# Editing an antibody against a Fur family regulator

The target is a Fur family transcriptional regulator from Synergistales, and the sequence shown may be just one domain of it. The site is mostly helical, with some loop residues, and mixes basic side chains with aromatic and aliphatic ones.

Target sequence: MLNREYVKKTLKTFGIRPTKARILICEALMMAGQPVSHGDLQTNVLLSEINRVTLYRSLYILVEAGIVHKVLGIDGRWYFCIHELDEPGCPGGHPHFYCLKCGNMKCLRGDKLPFVEVPPGCHVEGKQLLVYGICEKCFKETKEFN

Starting antibody variable domains: VH: EVQLVESGGGLIQPGGSLRLSCAASGFTVSSYFMSWVRQAPGKGLEWVSVITPDGSTGYADSVKGRFTISRDNSKNTLYLQMSSLRAEDTAVYYCARDTHWAMFYWGQGTMVTVSS VL: DIQMTQSPFTLSASVGDRVTITCRASQSDDVDVNWYQQKPGKAPKLLIYATNKLASGVPSRFSGSESGTDFTLTISSLQPEDFATYYCQQRDSARVTFGQGTKVEIK

Predicted structure:
């Protein structure tokens, strides 16, 4: 398994020193395989030795560099996912699906976000689309469909 | 224009309490990492405390359990509540607009003297 | 926690000299280092962040570099306004730590 070396190479490619905290956060996000909240990161056993302030500093560095992307969830929480060099990441340029039952979030890769006209004089800093409902796993667990 | 103005320093006896204020203008305090840094007379800089945008806090070991960093977003003001003060807490206290990288803006400081 | 050992404590130099100040970190791979300048009676001013990035408005004669556990602030040609005390800082551990400071004085 080359996760540690892949993470170090990725950080260096983005001009980011591969500190212990930055490596561990990237590894935790890669292992999650989906967007995760601040709370999920704070309780992750891989990150148990990282002070909460250090976690936030490192995460902000990774987001600023474009290695990690953040998405605002329907619950008002920020969710984080990692960009991978060999495939499209989660840049916030595509929709996300949020399951109301299990709380999991997925990237919906495909079409671009729809165009939205804003009032004159506004300065747009970001755009996201969140689709929410019941994921396939949770839907299959309902008695009404079995 | 970014400005940070510390106040609330003064002379206090050991064991006493004091609250420092840092009035901010030109930015919203809750949008930034905010830190307190102190400097004893003739000595170097010592980090004291930080508050993150989401409200997480950190403290130097020398002050943990005695000092509390906080903010009042309606007044755009950072605070440092100091208790159980000791002679070694004597210093100029600076507030700083911090980031995930560095402390880009500093106030001019307020002097705290802890003496019998 | 990561300790920062700054050297020298005092440095005498003339205008035009190349000045080098060093901070040694107890663990090199876990830190980026910032550099601050402080003049008497004034608040510190950021010069270098993220080891080698120049802060806005700071003259290009200032630079930062690293080798192993050693982080270096270099002033390529000292100017009269550069006589001050310089502090390194790390913040990639649980706490922020400053070096002890280096006073650059007129020779």

Residues are numbered sequentially along each chain, not by an antibody scheme. All structures, and all verdicts on whether an edit strengthens, weakens or maintains binding, are computed rather than measured. Each design is compared with the reference, the best design so far, which at first is the starting antibody.

## Heavy-chain Pro53 to Ser

Heavy-chain Pro53, in CDR-H2, only grazes target Tyr60. What happens when it becomes serine?

The design ranks worse, and the reference stands. Serine grazes the same tyrosine, while heavy-chain His100 stops packing against target Glu64. Proline restricts the backbone, so its role may be to hold the loop in shape.

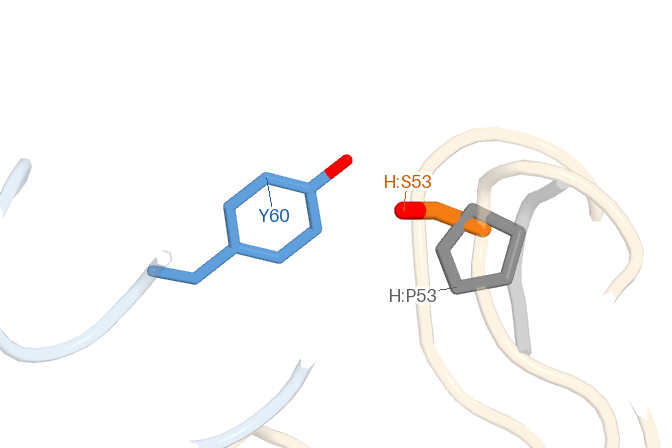
Heavy-chain Pro53 to Ser beside target Tyr60, with the old side chain gray, the new one orange and the target blue. Dashes in these pictures mark polar contacts in a single prediction; the text follows the consensus of the predictions, so the two can differ.

## Heavy-chain Trp101 to Ile

In CDR-H3, heavy-chain Trp101 rests against target Ile16 and Ile61 and hydrogen-bonds to target Glu64. Can isoleucine take its place?

The result is a large predicted loss, so tryptophan stays. No reliable pose emerges to show new contacts. Isoleucine is hydrophobic too, but lacks the broad ring and the hydrogen-bond donor, either of which may matter here.

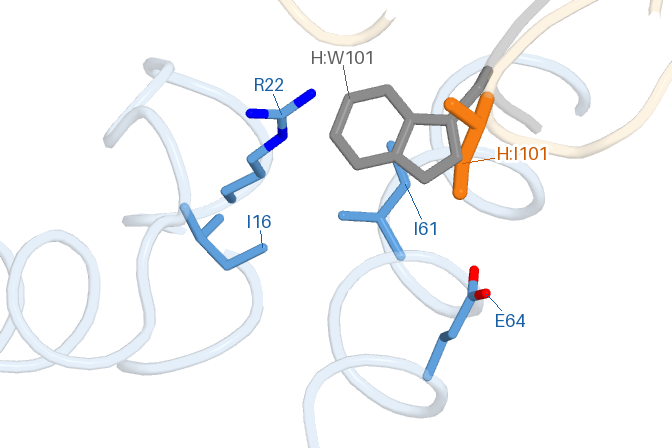
Heavy-chain Trp101 to Ile among target Ile16, Arg22, Ile61 and Glu64.

## Heavy-chain Asp54 to Glu

Heavy-chain Asp54, in CDR-H2, lies against target Tyr56. What does lengthening it to glutamate do?

This design is predicted to bind more tightly and becomes the reference. Glutamate keeps the old contact, adds packing against target His38 and Tyr60, and hydrogen-bonds to the latter. The extra methylene probably supplies the reach. Elsewhere, light-chain Ala94 meets target Asn51, while light-chain Asp30 loses its hydrogen bond to the backbone of target Lys20.

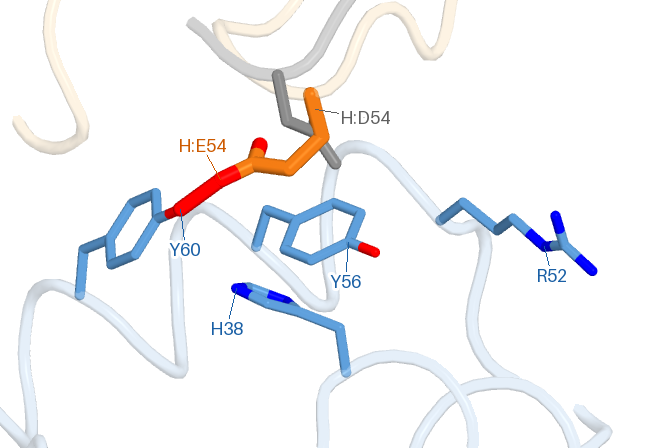
Heavy-chain Asp54 to Glu with target His38, Arg52, Tyr56 and Tyr60.

## Light-chain Asp29 to Pro

Light-chain Asp29, in CDR-L1, makes only glancing contact with target Arg17. How does proline fare here?

It ranks about the same and is not carried forward. The proline backbone hydrogen-bonds to target Arg17, heavy-chain Ser56 packs against target Tyr56, and heavy-chain Asp98 forms a salt bridge with target Arg57. These additions leave the unchanged ranking unexplained.

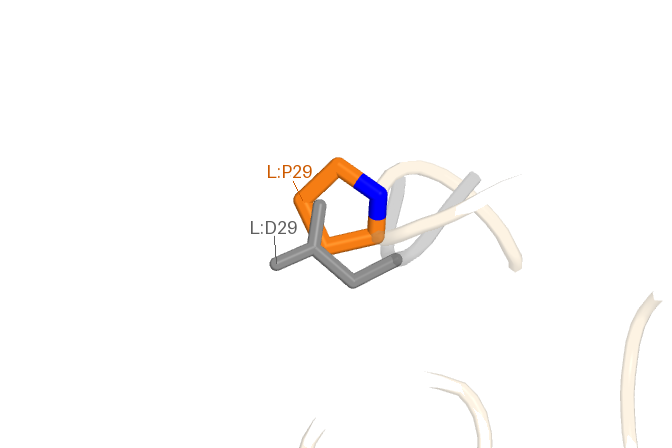
Light-chain Asp29 to Pro, with no target residue near enough to draw.

## Heavy-chain Pro53 to Ser, beside Glu54

With glutamate now next to it, heavy-chain Pro53 has no consistent target contact. How does serine compare in this setting?

The edit brings a predicted loss, and proline is retained. Serine brushes target Tyr60, and heavy-chain Trp101 gains packing against target Ile16, neither of which accounts for the result. A loss in both backgrounds supports a role for proline in loop shape.

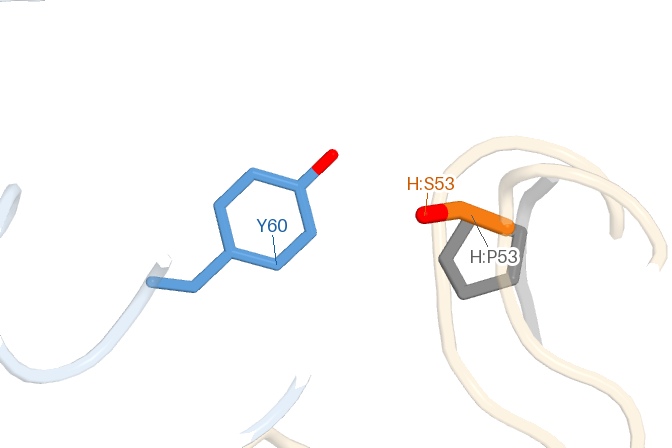
Heavy-chain Pro53 to Ser near target Tyr60.

## Heavy-chain Phe33 to Lys

Heavy-chain Phe33, in CDR-H1, sits against target Tyr56, Arg57 and Tyr60. What if it becomes lysine?

The design ranks far worse and is discarded. It cannot be placed on the target with confidence. Lysine likely sacrifices aromatic packing while bringing a positive charge close to target Arg57.

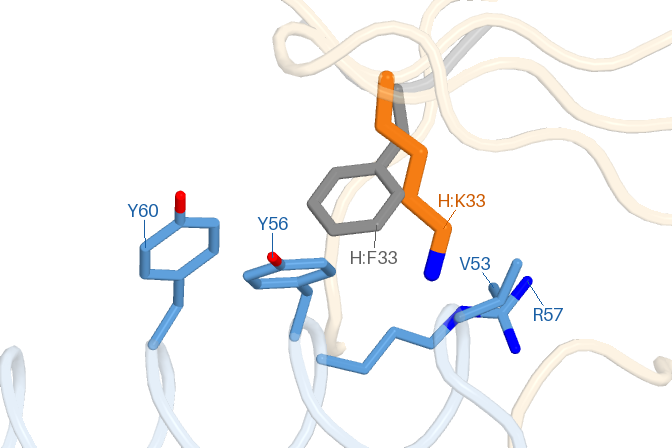
Heavy-chain Phe33 to Lys, overlaid on the reference pose, with target Val53, Tyr56, Arg57 and Tyr60.

## Light-chain Asp32 to Ala

In CDR-L1, light-chain Asp32 packs against target Arg17 and forms salt bridges with it and target Arg22. What follows from trimming it to alanine?

The antibody is predicted to bind far more weakly, so aspartate remains. Alanine makes no lasting target contact. Heavy-chain Pro53 gains packing against target Tyr60, and heavy-chain Asp98 pairs with target Arg57, but these apparently cannot replace an acid that engages both arginines.

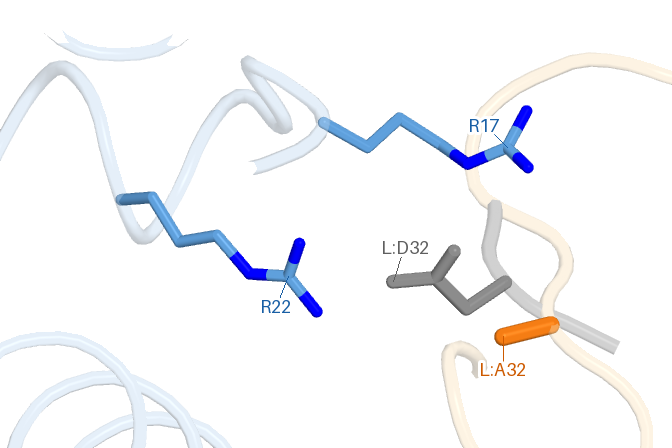
Light-chain Asp32 to Ala with target Arg17 and Arg22.

## Heavy-chain Glu54 to Tyr

Heavy-chain Glu54 contacts target His38, Tyr56 and Tyr60, hydrogen-bonding to the last. Would tyrosine suit these aromatic neighbours?

A large predicted loss leaves glutamate in place. The pose is uncertain, but a bulky, rigid ring may fit poorly where a flexible acid reaches its partner.

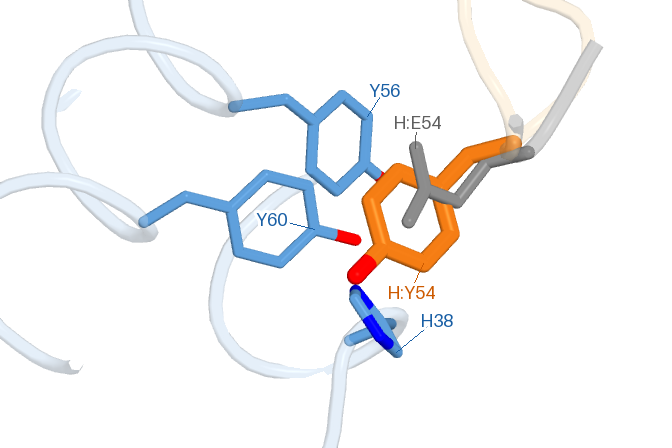
Heavy-chain Glu54 to Tyr, overlaid on the reference pose, with target His38, Tyr56 and Tyr60.

## Light-chain Asp32 to Trp

Light-chain Asp32 pairs with target Arg17 and Arg22. Could tryptophan, whose ring can stack against arginine, serve instead?

This design ranks far worse and is dropped. It yields no trustworthy arrangement of the complex. Since both a small and a large neutral replacement do badly, the negative charge is probably what counts.

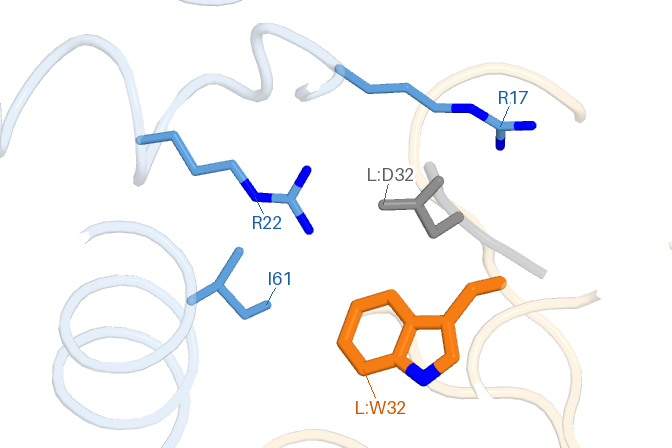
Light-chain Asp32 to Trp with target Arg17, Arg22 and Ile61.

## Light-chain Arg91 to Ile

Light-chain Arg91, in CDR-L3, packs against target Arg57, with their positive charges close together. What does isoleucine change?

It gives a predicted gain, and this design becomes the reference. Isoleucine still packs against target Arg57, and its backbone hydrogen-bonds to it. That arginine also gains a salt bridge with heavy-chain Asp98 and a hydrogen bond with the backbone of heavy-chain Thr99, while heavy-chain Trp101 regains contact with target Ile16. Removing the repulsion likely lets the target's arginine settle among favorable partners.

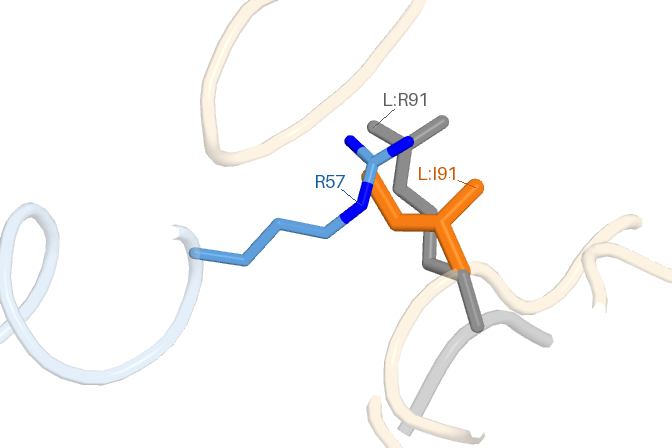
Light-chain Arg91 to Ile beside target Arg57.

## Heavy-chain Gly58 to Ala

Heavy-chain Gly58, in CDR-H2, just brushes target Val53. Does the added methyl of alanine matter?

Predicted binding is essentially unchanged, and the reference keeps glycine. Alanine touches the valine just as lightly, suggesting that the methyl fits but buries little surface.

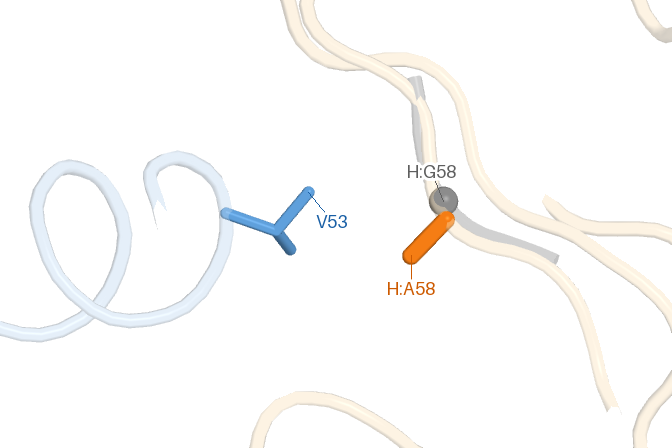
Heavy-chain Gly58 to Ala near target Val53.

## Heavy-chain Phe33 to His

Heavy-chain Phe33 still contacts target Tyr56, Arg57 and Tyr60. Can histidine's ring do the same work?

The design is predicted to bind more weakly and is set aside. Histidine packs against only target Arg57. Heavy-chain Glu54 loses its packing and hydrogen bond with target Tyr60, and light-chain Asp30 loses its packing against target Thr19. Together with the larger loss for lysine, this suggests that a ring helps and a larger, nonpolar one helps more.

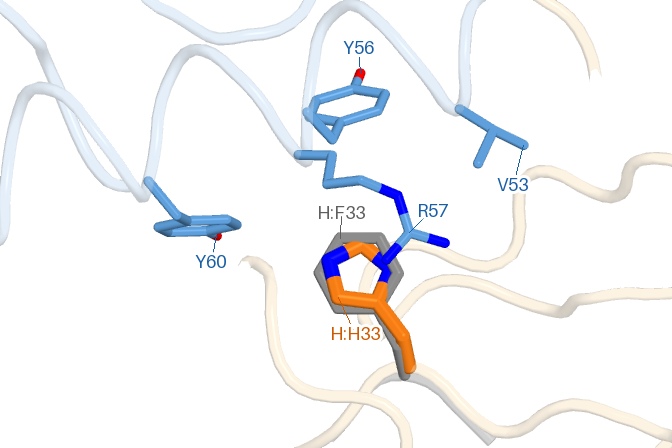
Heavy-chain Phe33 to His with target Val53, Tyr56, Arg57 and Tyr60.

## Heavy-chain Ser56 to Asp

Heavy-chain Ser56, in CDR-H2, now only skims target Arg52 and Tyr56. What does aspartate bring?

The ranking hardly moves, so serine stays. Aspartate does pack against target Arg52 and form a salt bridge with it. The cost of stripping water from the charges may cancel their attraction.

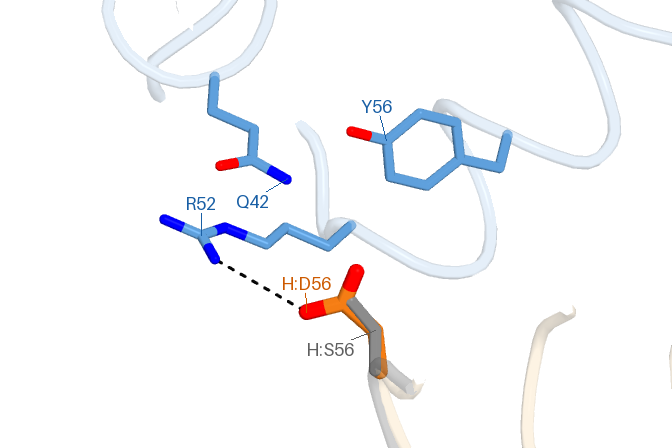
Heavy-chain Ser56 to Asp with target Gln42, Arg52 and Tyr56.

## Heavy-chain Thr99 to Asn

In CDR-H3, heavy-chain Thr99 hydrogen-bonds through its backbone to target Arg57. How does asparagine compare?

It ranks about level with the reference and is not adopted. Asparagine has no persistent target contact, so that hydrogen bond may be dispensable while the arginine has other partners.

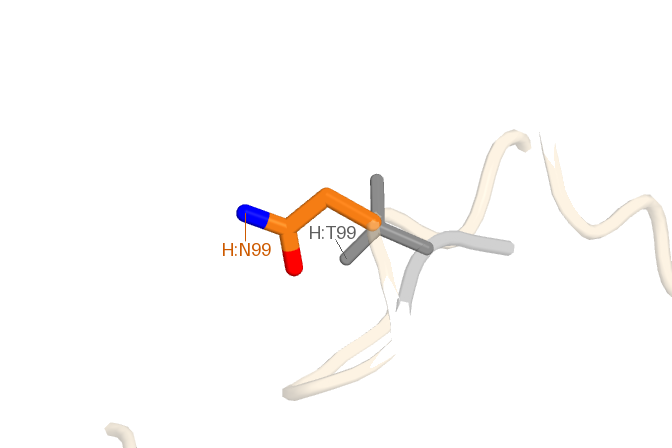
Heavy-chain Thr99 to Asn, with no target residue close enough to show.

## The best design and what the target wants

The best design carries heavy-chain Asp54 to Glu and light-chain Arg91 to Ile. It ranks far better than the starting antibody, and its interface is predicted with moderate confidence.

Final sequence: VH: EVQLVESGGGLIQPGGSLRLSCAASGFTVSSYFMSWVRQAPGKGLEWVSVITPEGSTGYADSVKGRFTISRDNSKNTLYLQMSSLRAEDTAVYYCARDTHWAMFYWGQGTMVTVSS VL: DIQMTQSPFTLSASVGDRVTITCRASQSDDVDVNWYQQKPGKAPKLLIYATNKLASGVPSRFSGSESGTDFTLTISSLQPEDFATYYCQQIDSARVTFGQGTKVEIK

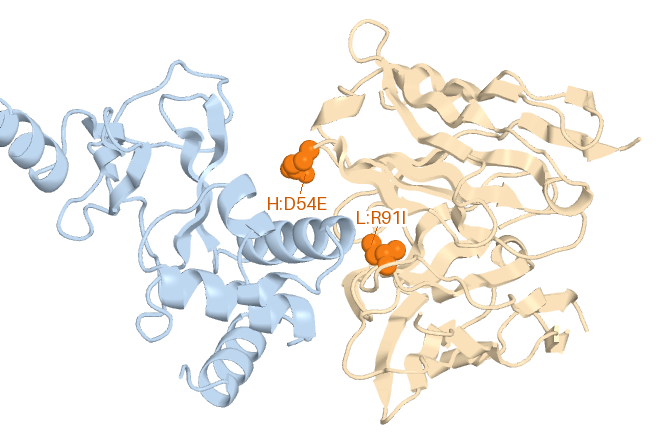
The final complex, with the target pale blue, the antibody pale orange and the changed side chains as orange spheres.

The predictions favor aromatic packing from the heavy chain: Phe33 against target Tyr56, Arg57 and Tyr60, and Trp101 against target Ile16 and Ile61, with a hydrogen bond to target Glu64. Heavy-chain position 54 does best with glutamate's reach, beside a proline that probably shapes the loop.

In the light chain, they favor an acid at position 32, facing target Arg17 and Arg22, and a neutral, hydrophobic side chain at position 91, beside target Arg57.

They argue against positive charge near target Arg57, neutralizing light-chain Asp32, shrinking the key aromatics, or placing a bulky ring at heavy-chain position 54. An extra contact, even the salt bridge from heavy-chain position 56, need not bring a predicted gain.